Q: What is the target, and where is the site?

A: It is a bacterial YCII-related domain-containing protein. The site is a largely hydrophobic helical surface with neighboring strand and loop residues. Every structure and binding outcome here is computed rather than measured.

Q: The target sequence is: MSQRIAYVYFMDDKPQQIAEQIAAHIDYWKTAELSNYEGGPFSDHSGGLILFDAEDLENAQQIVEQDPFQKYQLLHCHRLKVWLPE

The starting binder, a nanobody numbered sequentially along its chain, is: QVKLEESGGGSVQAGGSLRLSCAASGHIRIAVDWGWFRQVPGKEREGVARIYIFVGGTWYADSVRDRFTISQDNAKNTVYLQMNSLKLEDTAIYYCTLGIVVFGERPTTETVWGQGTQVTVSS

A model of the two together, with the target as the first chain:
């Protein structure tokens, strides 16, 4: 039974390093081939929202940890939640 | 293809001001930063200013800090360089750049360059 995951992240004040990792970030999520994937930045470019299906929160945590933004410590904060859409 | 067109160059007396503009045309899916570079004939091209689209930070070369201001208008796909308190040494060809993500086998970042606009500062 899969769960709907919401992942919200906000960027740290590291604009050059973030610019260098944008393409790799896109590549990671594109190649992950996740079920029911939707993702993109907020309109003010302060962060983004990524939605996908995963087995459980532990599985989702392992997935988001491999994002270049997490690997290179480019996030100010992030939240990972099981989302119950109505 | 994405193309950049600079405008606003010209001649001005030392102490004067100019505003450069650079407009992007073509299909842009993801832009990551804008930049301005300059080149004096016979010398290497040098970075002048950069604005990052994500998080919005700016960078300036020490030689122009506090005199030049980079800004952007995302609705018009345009970057500006406001140049104040111009000095003789600011005379150069100014180029704008746009970093874009190009989608192919894998996403990569490429830099698009404008053709350049002449700025001449006289005493």
């Amino acid at each position: 039974m899969s769960q709907r995951i919401a992942y919200v992240y906000f960027m740290d004040d590291k604009p050059q390093q973030i610019a260098e990792q944008i393409a790799a970030h896109i590549d990671y999520w594109k190649t992950a081939e996740l079920s029911n994937y939707e993702g993109g930045p907020f309109s003010d470019h302060s962060g983004g929202l990524i939605l996908f299906d995963a087995e459980d929160l532990e599985n989702a945590q392992q997935i988001v940890e491999q994002d270049p933004f997490q690997k290179y410590q480019l996030l100010h904060c992030h939240r990972l939640k099981v989302w119950l859409p109505e | 293809q994405v193309k950049l067109e600079e405008s606003g160059g010209g001649s001005v007396q030392a102490g004067g001001s100019l505003r450069l503009s650079c407009a992007a045309s073509g299909h842009i899916r993801i832009a990551v930063d804008w930049g301005w570079f300059r080149q004096v004939p016979g010398k290497e091209r040098e970075g002048v200013a950069r604005i990052y689209i994500f998080v919005g930070g700016t960078w300036y070369a020490d030689s122009v800090r506090d005199r030049f201001t980079i800004s952007q208008d995302n609705a018009k796909n345009t970057v500006y360089l406001q140049m104040n308190s111009l000095k003789l040494e600011d005379t150069a060809i100014y180029y704008c750049t746009l970093g874009i993500v190009v989608f192919g086998e894998r996403p990569t970042t490429e830099t698009v360059w404008g053709q350049g606009t002449q700025v001449t500062v006289s005493s």

How do they meet?

A: In CDR1, Ile30 and Val32 touch the target's Ile26 and Ile22. CDR2 residues 52 to 55 cover the target's Met11, Pro41, His45 and the helix from Pro15 to Ile22. In CDR3, Val101, Phe103 and Pro107 gather around the target's Ile26. Each round mutates the best binder so far, called the reference.

Q: What comes of isoleucine in place of Val32 and valine in place of Pro107?

A: Predicted binding is much stronger, and this becomes the reference. Ile32 shifts from the target's Ile22 to Ala19. Val107 keeps proline's contacts with the target's Ala23, Ile26 and Asp27 and adds a backbone hydrogen bond to Asp27, plausibly because valine has the backbone NH that proline lacks. Gly104 also gains a backbone bond to the target's Lys30. Either mutation could contribute.

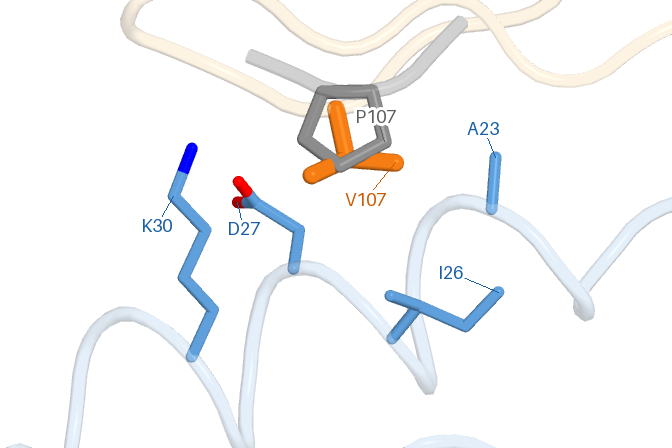
Valine in place of Pro107 near the target's Ile26 and Asp27, with the old side chain gray, the new one orange and target residues blue. In every panel, a dashed line is a polar contact in that particular model; the text counts only contacts that most of the models share.

Q: And serine in place of Ile32, with proline in place of Val107?

A: That scores far below the reference. Ser32 still meets the target's Ala19, with less nonpolar surface to offer. Pro107 loses the target's Ile26 and the bond to Asp27.

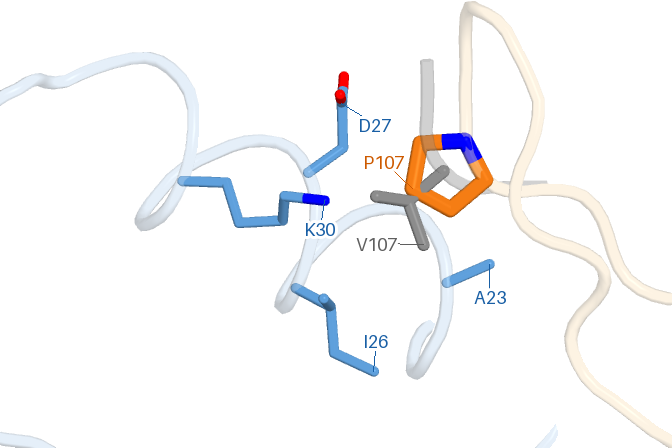
Proline in place of Val107, by the target's Ala23, Ile26 and Asp27.

Q: Lysine in place of Ala31 and alanine in place of Val55?

A: This is predicted to bind better, and both mutations carry forward. Position 31 has no lasting target contact before or after. Ala55 keeps the target's Met11, trades Ile18 for Pro15 and bonds backbone to backbone with His45. Ile53 gains contact with the target's His45, and Phe54 with Met11 and Pro41. The smaller side chain may let CDR2 settle closer, though lysine's share is unknown.

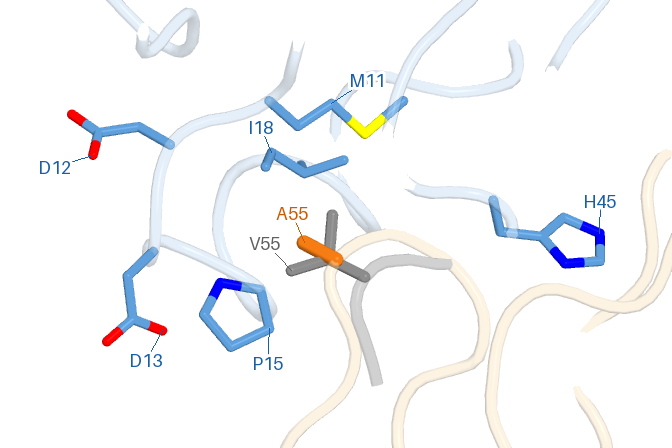
Alanine in place of Val55, among the target's Met11, Pro15, Ile18 and His45.

Q: Serine in place of Ile30 and phenylalanine in place of Tyr52?

A: The calculation strongly disfavors them and cannot place the binder reliably. In the reference, Ile30 only grazes the target's Ile26, while Tyr52 lies against Pro15, Gln16 and Ala19. That makes the missing tyrosine hydroxyl a suspect.

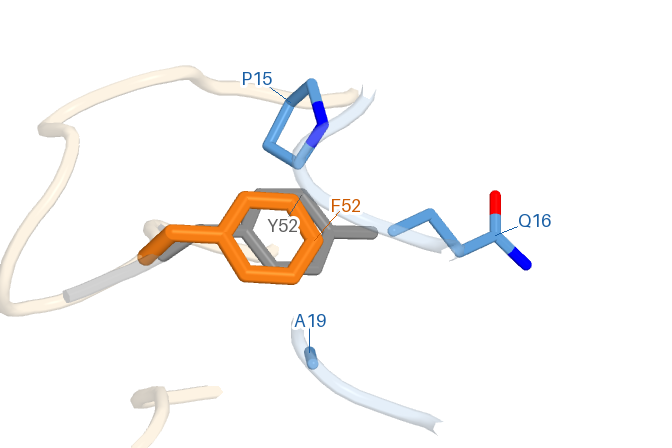
Phenylalanine in place of Tyr52, overlaid on the earlier pose by the target's Pro15, Gln16 and Ala19.

Q: Glutamine in place of Tyr52 and aspartate in place of Gly56?

A: Predicted binding is much weaker, with no dependable pose. Glutamine removes the flat ring from the target's helix, and aspartate adds bulk and charge where glycine just brushes the target's Pro15. Either could disrupt CDR2.

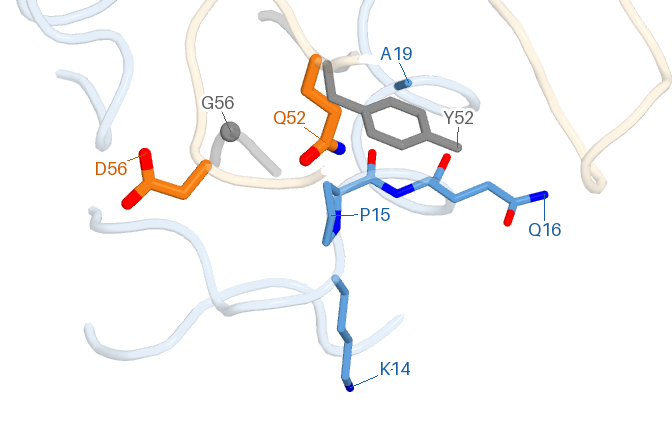
Glutamine in place of Tyr52 and aspartate in place of Gly56, overlaid on the earlier pose near the target's Pro15 and Gln16.

Q: Serine in place of Asp33, with phenylalanine in place of Tyr52?

A: This is far inferior by the score, and its placement is uncertain. Asp33 only skims the target's Ala19, though it could help shape the binder's loops. Tyr52 again loses its hydroxyl.

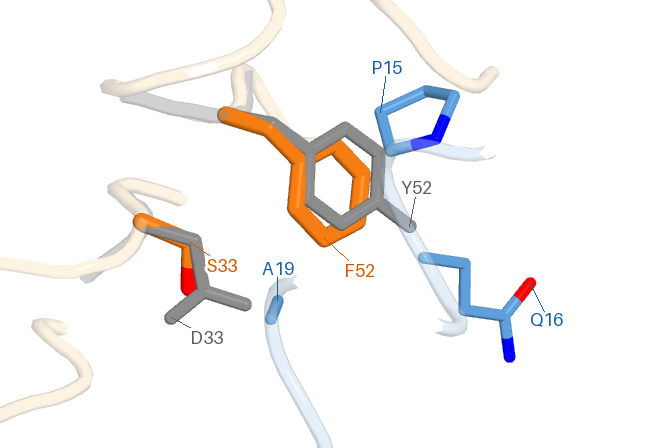
Serine in place of Asp33 and phenylalanine in place of Tyr52, overlaid on the earlier pose near the target's Ala19.

Q: What if isoleucine in place of Asp33 accompanies phenylalanine in place of Tyr52?

A: It too scores far below the reference, without a settled pose. Phe52 fares badly with each of three partners, suggesting that the hydroxyl matters, although no modelled hydrogen bond explains why.

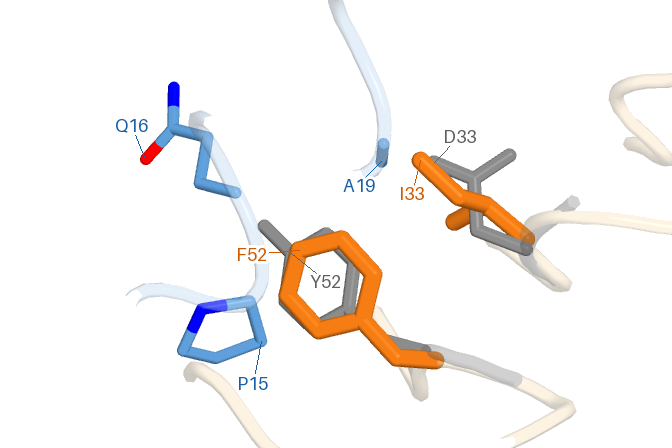
Isoleucine in place of Asp33 and phenylalanine in place of Tyr52, overlaid on the earlier pose near the target's Pro15 and Ala19.

Q: Valine in place of Ile32 and tyrosine in place of Phe54?

A: The pair is predicted to bind much worse. Val32 touches the target's Ile22 as well as Ala19. Tyr54 keeps the target's Ile22, Pro41 and His45 but exchanges Met11 for Ile18, and Ala55 loses both Met11 and its His45 bond. A hydroxyl in this mostly nonpolar pocket may displace the loop.

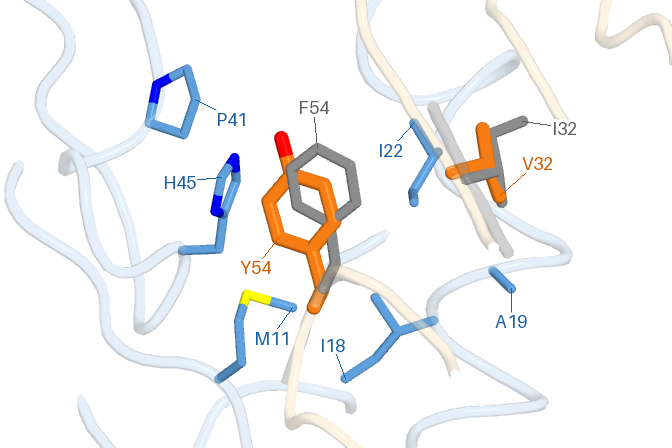
Tyrosine in place of Phe54 and valine in place of Ile32, with the target's Met11, Ile18, Ile22 and His45.

Q: Valine in place of Ile32 and proline in place of Val107?

A: Predicted binding is far weaker, and no reliable pose emerges. This undoes the first round, so Lys31 and Ala55 apparently cannot make up for losing Ile32 against the target's Ala19 and Val107 with its bond to Asp27.

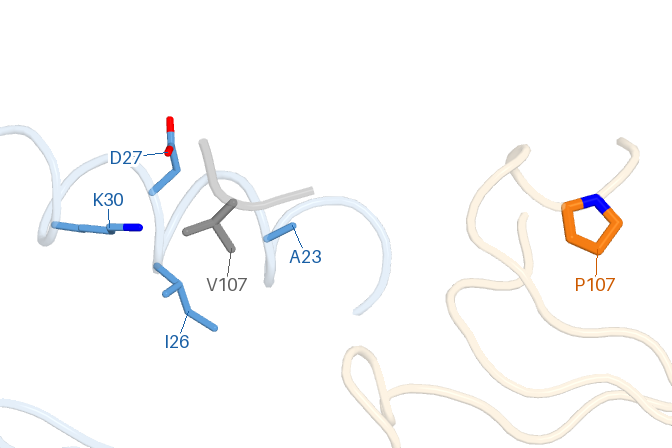
Proline in place of Val107, overlaid on the earlier pose by the target's Ile26 and Asp27.

Q: Leucine in place of Tyr52 and serine in place of Arg106?

A: These are heavily disfavored by the calculation, leaving the pose unresolved. Leucine lacks tyrosine's ring and hydroxyl, and serine cannot make Arg106's salt bridge with the target's Asp27. Either loss might be enough.

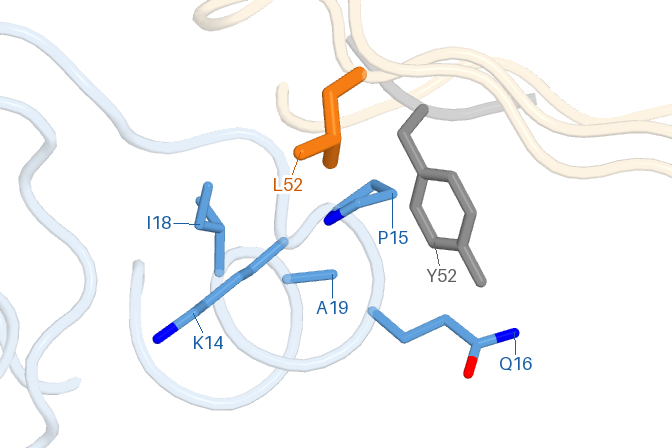
Leucine in place of Tyr52, near the target's Pro15, Gln16 and Ala19.

Q: Proline in place of Val107 and lysine in place of Thr108?

A: The variant scores far below the reference and has no trustworthy placement. Thr108 hardly reaches the target's Ala23, so suspicion falls more on proline, which again removes the backbone NH beside the target's Asp27.

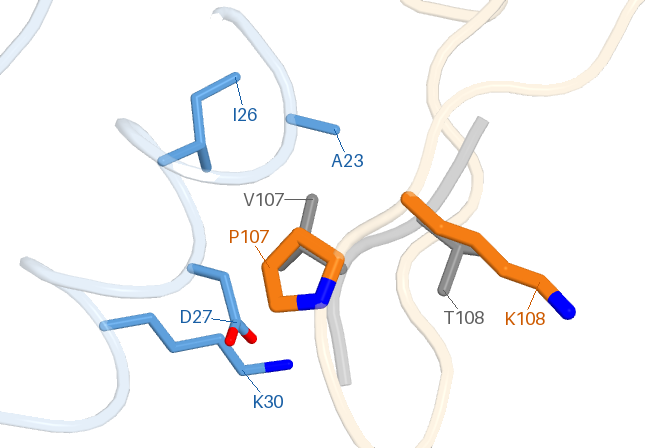
Proline in place of Val107 and lysine in place of Thr108, overlaid on the earlier pose near the target's Ala23 and Asp27.

Q: Leucine in place of Phe54 and arginine in place of Gly104?

A: They are predicted to bind much worse, with the pose in doubt. Leucine may underfill Phe54's pocket. Arginine brings positive charge to where Gly104 bonds with the target's Lys30, itself positive.

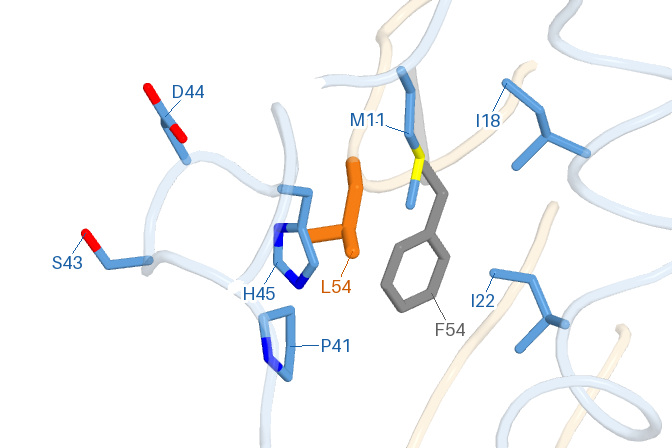
Leucine in place of Phe54, overlaid on the earlier pose among the target's Met11, Ile22, Pro41 and His45.

Q: Phenylalanine in place of Ile32 and asparagine in place of Ile53?

A: By the score, this is far inferior. Phe32 adds the target's Ile22 to its Ala19 contact, but Asn53 keeps only a faint touch on His45, and Phe54 loses Met11. CDR2 appears to loosen.

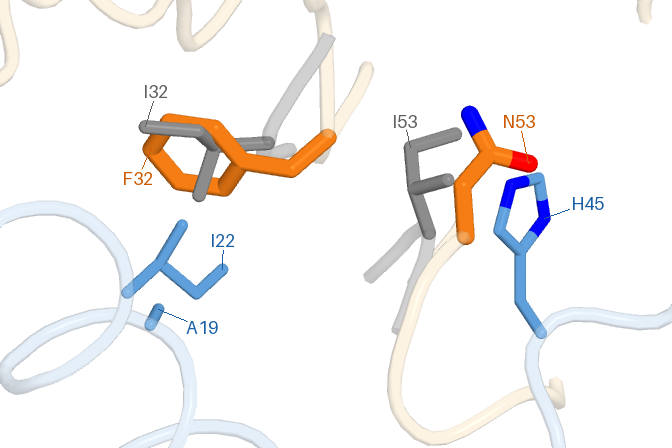
Phenylalanine in place of Ile32 and asparagine in place of Ile53, with the target's Ala19, Ile22 and His45.

Q: Valine in place of Tyr52 and tryptophan in place of Phe54?

A: Predicted binding is much weaker. Val52 loses the target's Gln16. Trp54 keeps phenylalanine's contacts and also reaches the target's Ile18 and Phe69, but Ala55 loses Met11 and its His45 bond. As with tyrosine, a larger ring may push its neighbor out.

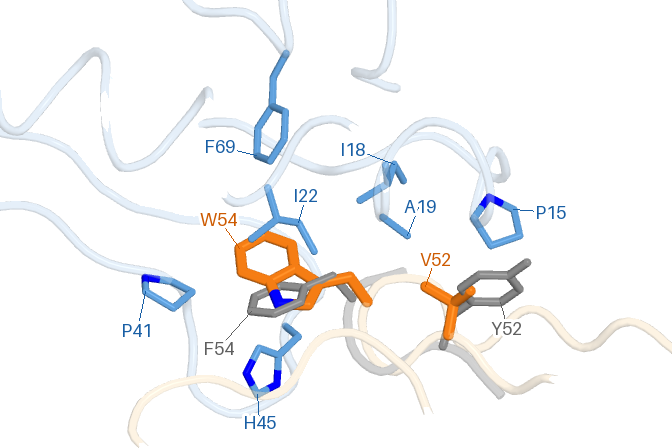
Tryptophan in place of Phe54 and valine in place of Tyr52, with the target's Pro15, Ile18, His45 and Phe69.

Q: Leucine in place of Tyr52 and valine in place of Phe54?

A: The calculation strongly disfavors this and finds no convincing pose. Both CDR2 rings are gone, and smaller aliphatic groups probably cover the target's helix and adjoining pocket poorly.

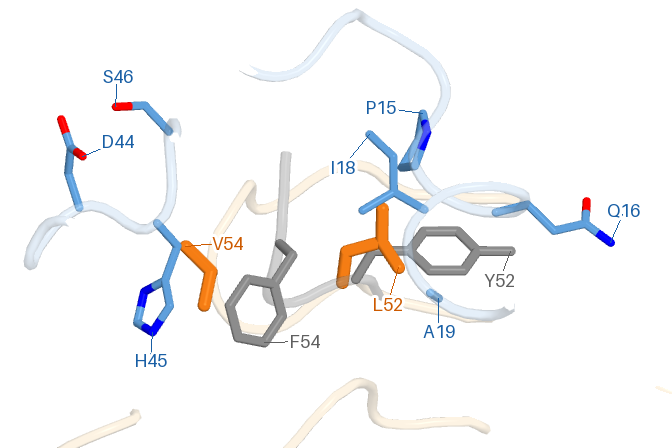
Leucine in place of Tyr52 and valine in place of Phe54, overlaid on the earlier pose near the target's Pro15, Ala19 and His45.

Q: Phenylalanine in place of Ile30 and glutamine in place of Ile53?

A: This scores about level with the reference, which stays. Phe30 rests against the target's Ile22 and Ile26, and Ile32 also reaches Ile22. Gln53 swaps nonpolar contact with the target's His45 for a backbone hydrogen bond, while Ala55 loses Met11. Gains and losses may cancel.

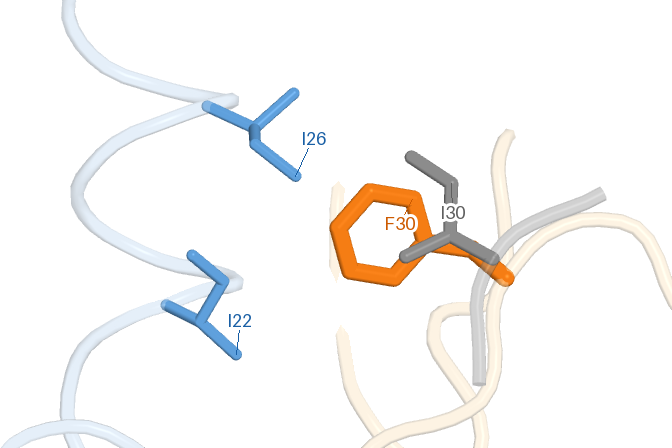
Phenylalanine in place of Ile30, beside the target's Ile22 and Ile26.

Q: Histidine in place of Ile53 and arginine in place of Val107?

A: It is predicted to bind far worse, with no secure placement. Histidine sets a rigid ring beside the target's His45. Arginine keeps a backbone NH, but its long, charged side chain may fit poorly against the target's Ala23 and Ile26.

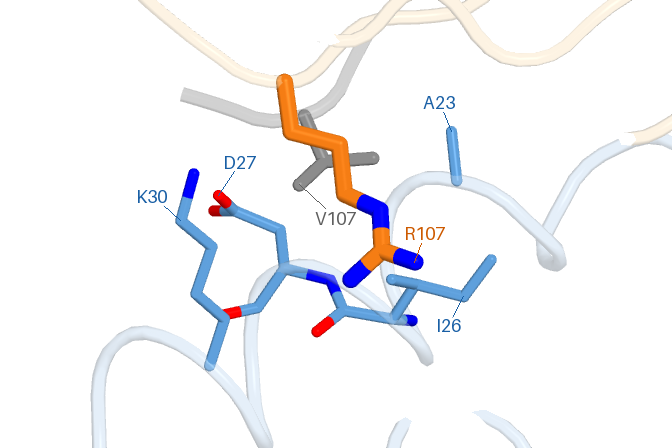
Arginine in place of Val107, overlaid on the earlier pose by the target's Ala23, Ile26 and Lys30.

Q: Glutamate in place of Ile53 and proline in place of Ala55?

A: Predicted binding is stronger, making this the reference. Like glutamine, Glu53 replaces nonpolar contact with a backbone hydrogen bond to the target's His45. Pro55 gives up alanine's bond to His45 but keeps the target's Met11 and Pro15. Proline may stiffen the loop while position 53 holds His45, though neither mutation is seen alone.

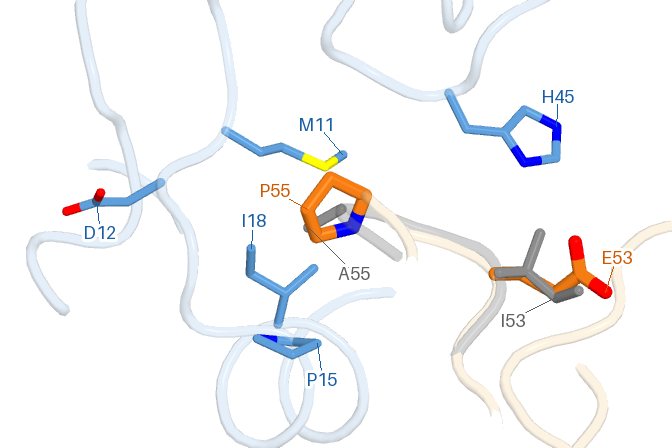
Glutamate in place of Ile53 and proline in place of Ala55, with the target's Met11, Pro15 and His45.

Q: Phenylalanine in place of Ile32 and tyrosine in place of Phe103?

A: The pair scores below the reference. Phe32 again adds the target's Ile22, and Tyr103 stays against Ile26, so the contacts do not explain the drop.

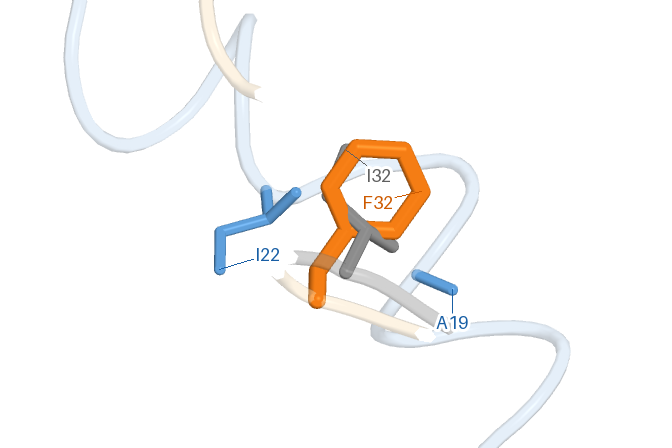
Phenylalanine in place of Ile32, beside the target's Ala19 and Ile22.

Q: Which design is best overall?

A: The one carrying Lys31, Ile32, Glu53, Pro55 and Val107. It is predicted to bind far better than the start, with a confidently modelled interface.

Its sequence is: QVKLEESGGGSVQAGGSLRLSCAASGHIRIKIDWGWFRQVPGKEREGVARIYEFPGGTWYADSVRDRFTISQDNAKNTVYLQMNSLKLEDTAIYYCTLGIVVFGERVTTETVWGQGTQVTVSS

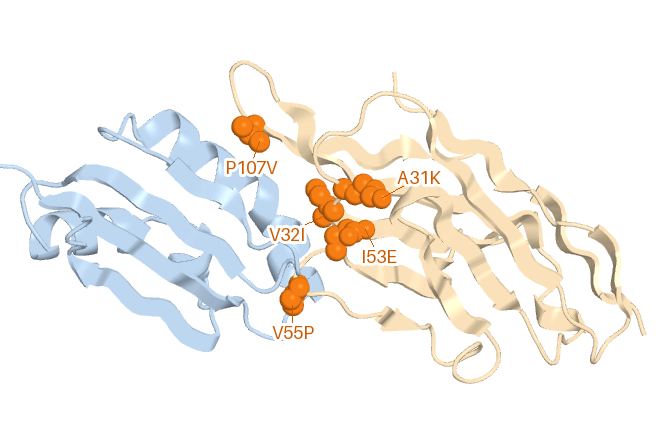
The final complex, with the target pale blue, the binder pale orange and side chains that differ from the start as orange spheres.

Q: What does this target want from a binder?

A: Because mutations come in pairs, single-position preferences are inferences. In CDR2, the predictions favor Tyr52 against the target's Pro15, Gln16 and Ala19, and Phe54 among Met11, Ile22, Pro41 and His45. Position 53 accommodates glutamate or glutamine bonding to the target's His45, and position 55 suits compact alanine or proline by Met11 and Pro15. In CDR1, they favor Ile32 against the target's Ala19.

In CDR3, they favor nonpolar Val101, Phe103 and Val107 around the target's Ile26, with Gly104 bonding to Lys30, and both Arg106 and the Val107 backbone engaging Asp27.

They disfavor designs that replace Tyr52, Phe54 or Ile32, put proline or arginine at 107, or put asparagine or histidine at 53. Extra contact from a bigger ring does not by itself bring stronger predicted binding.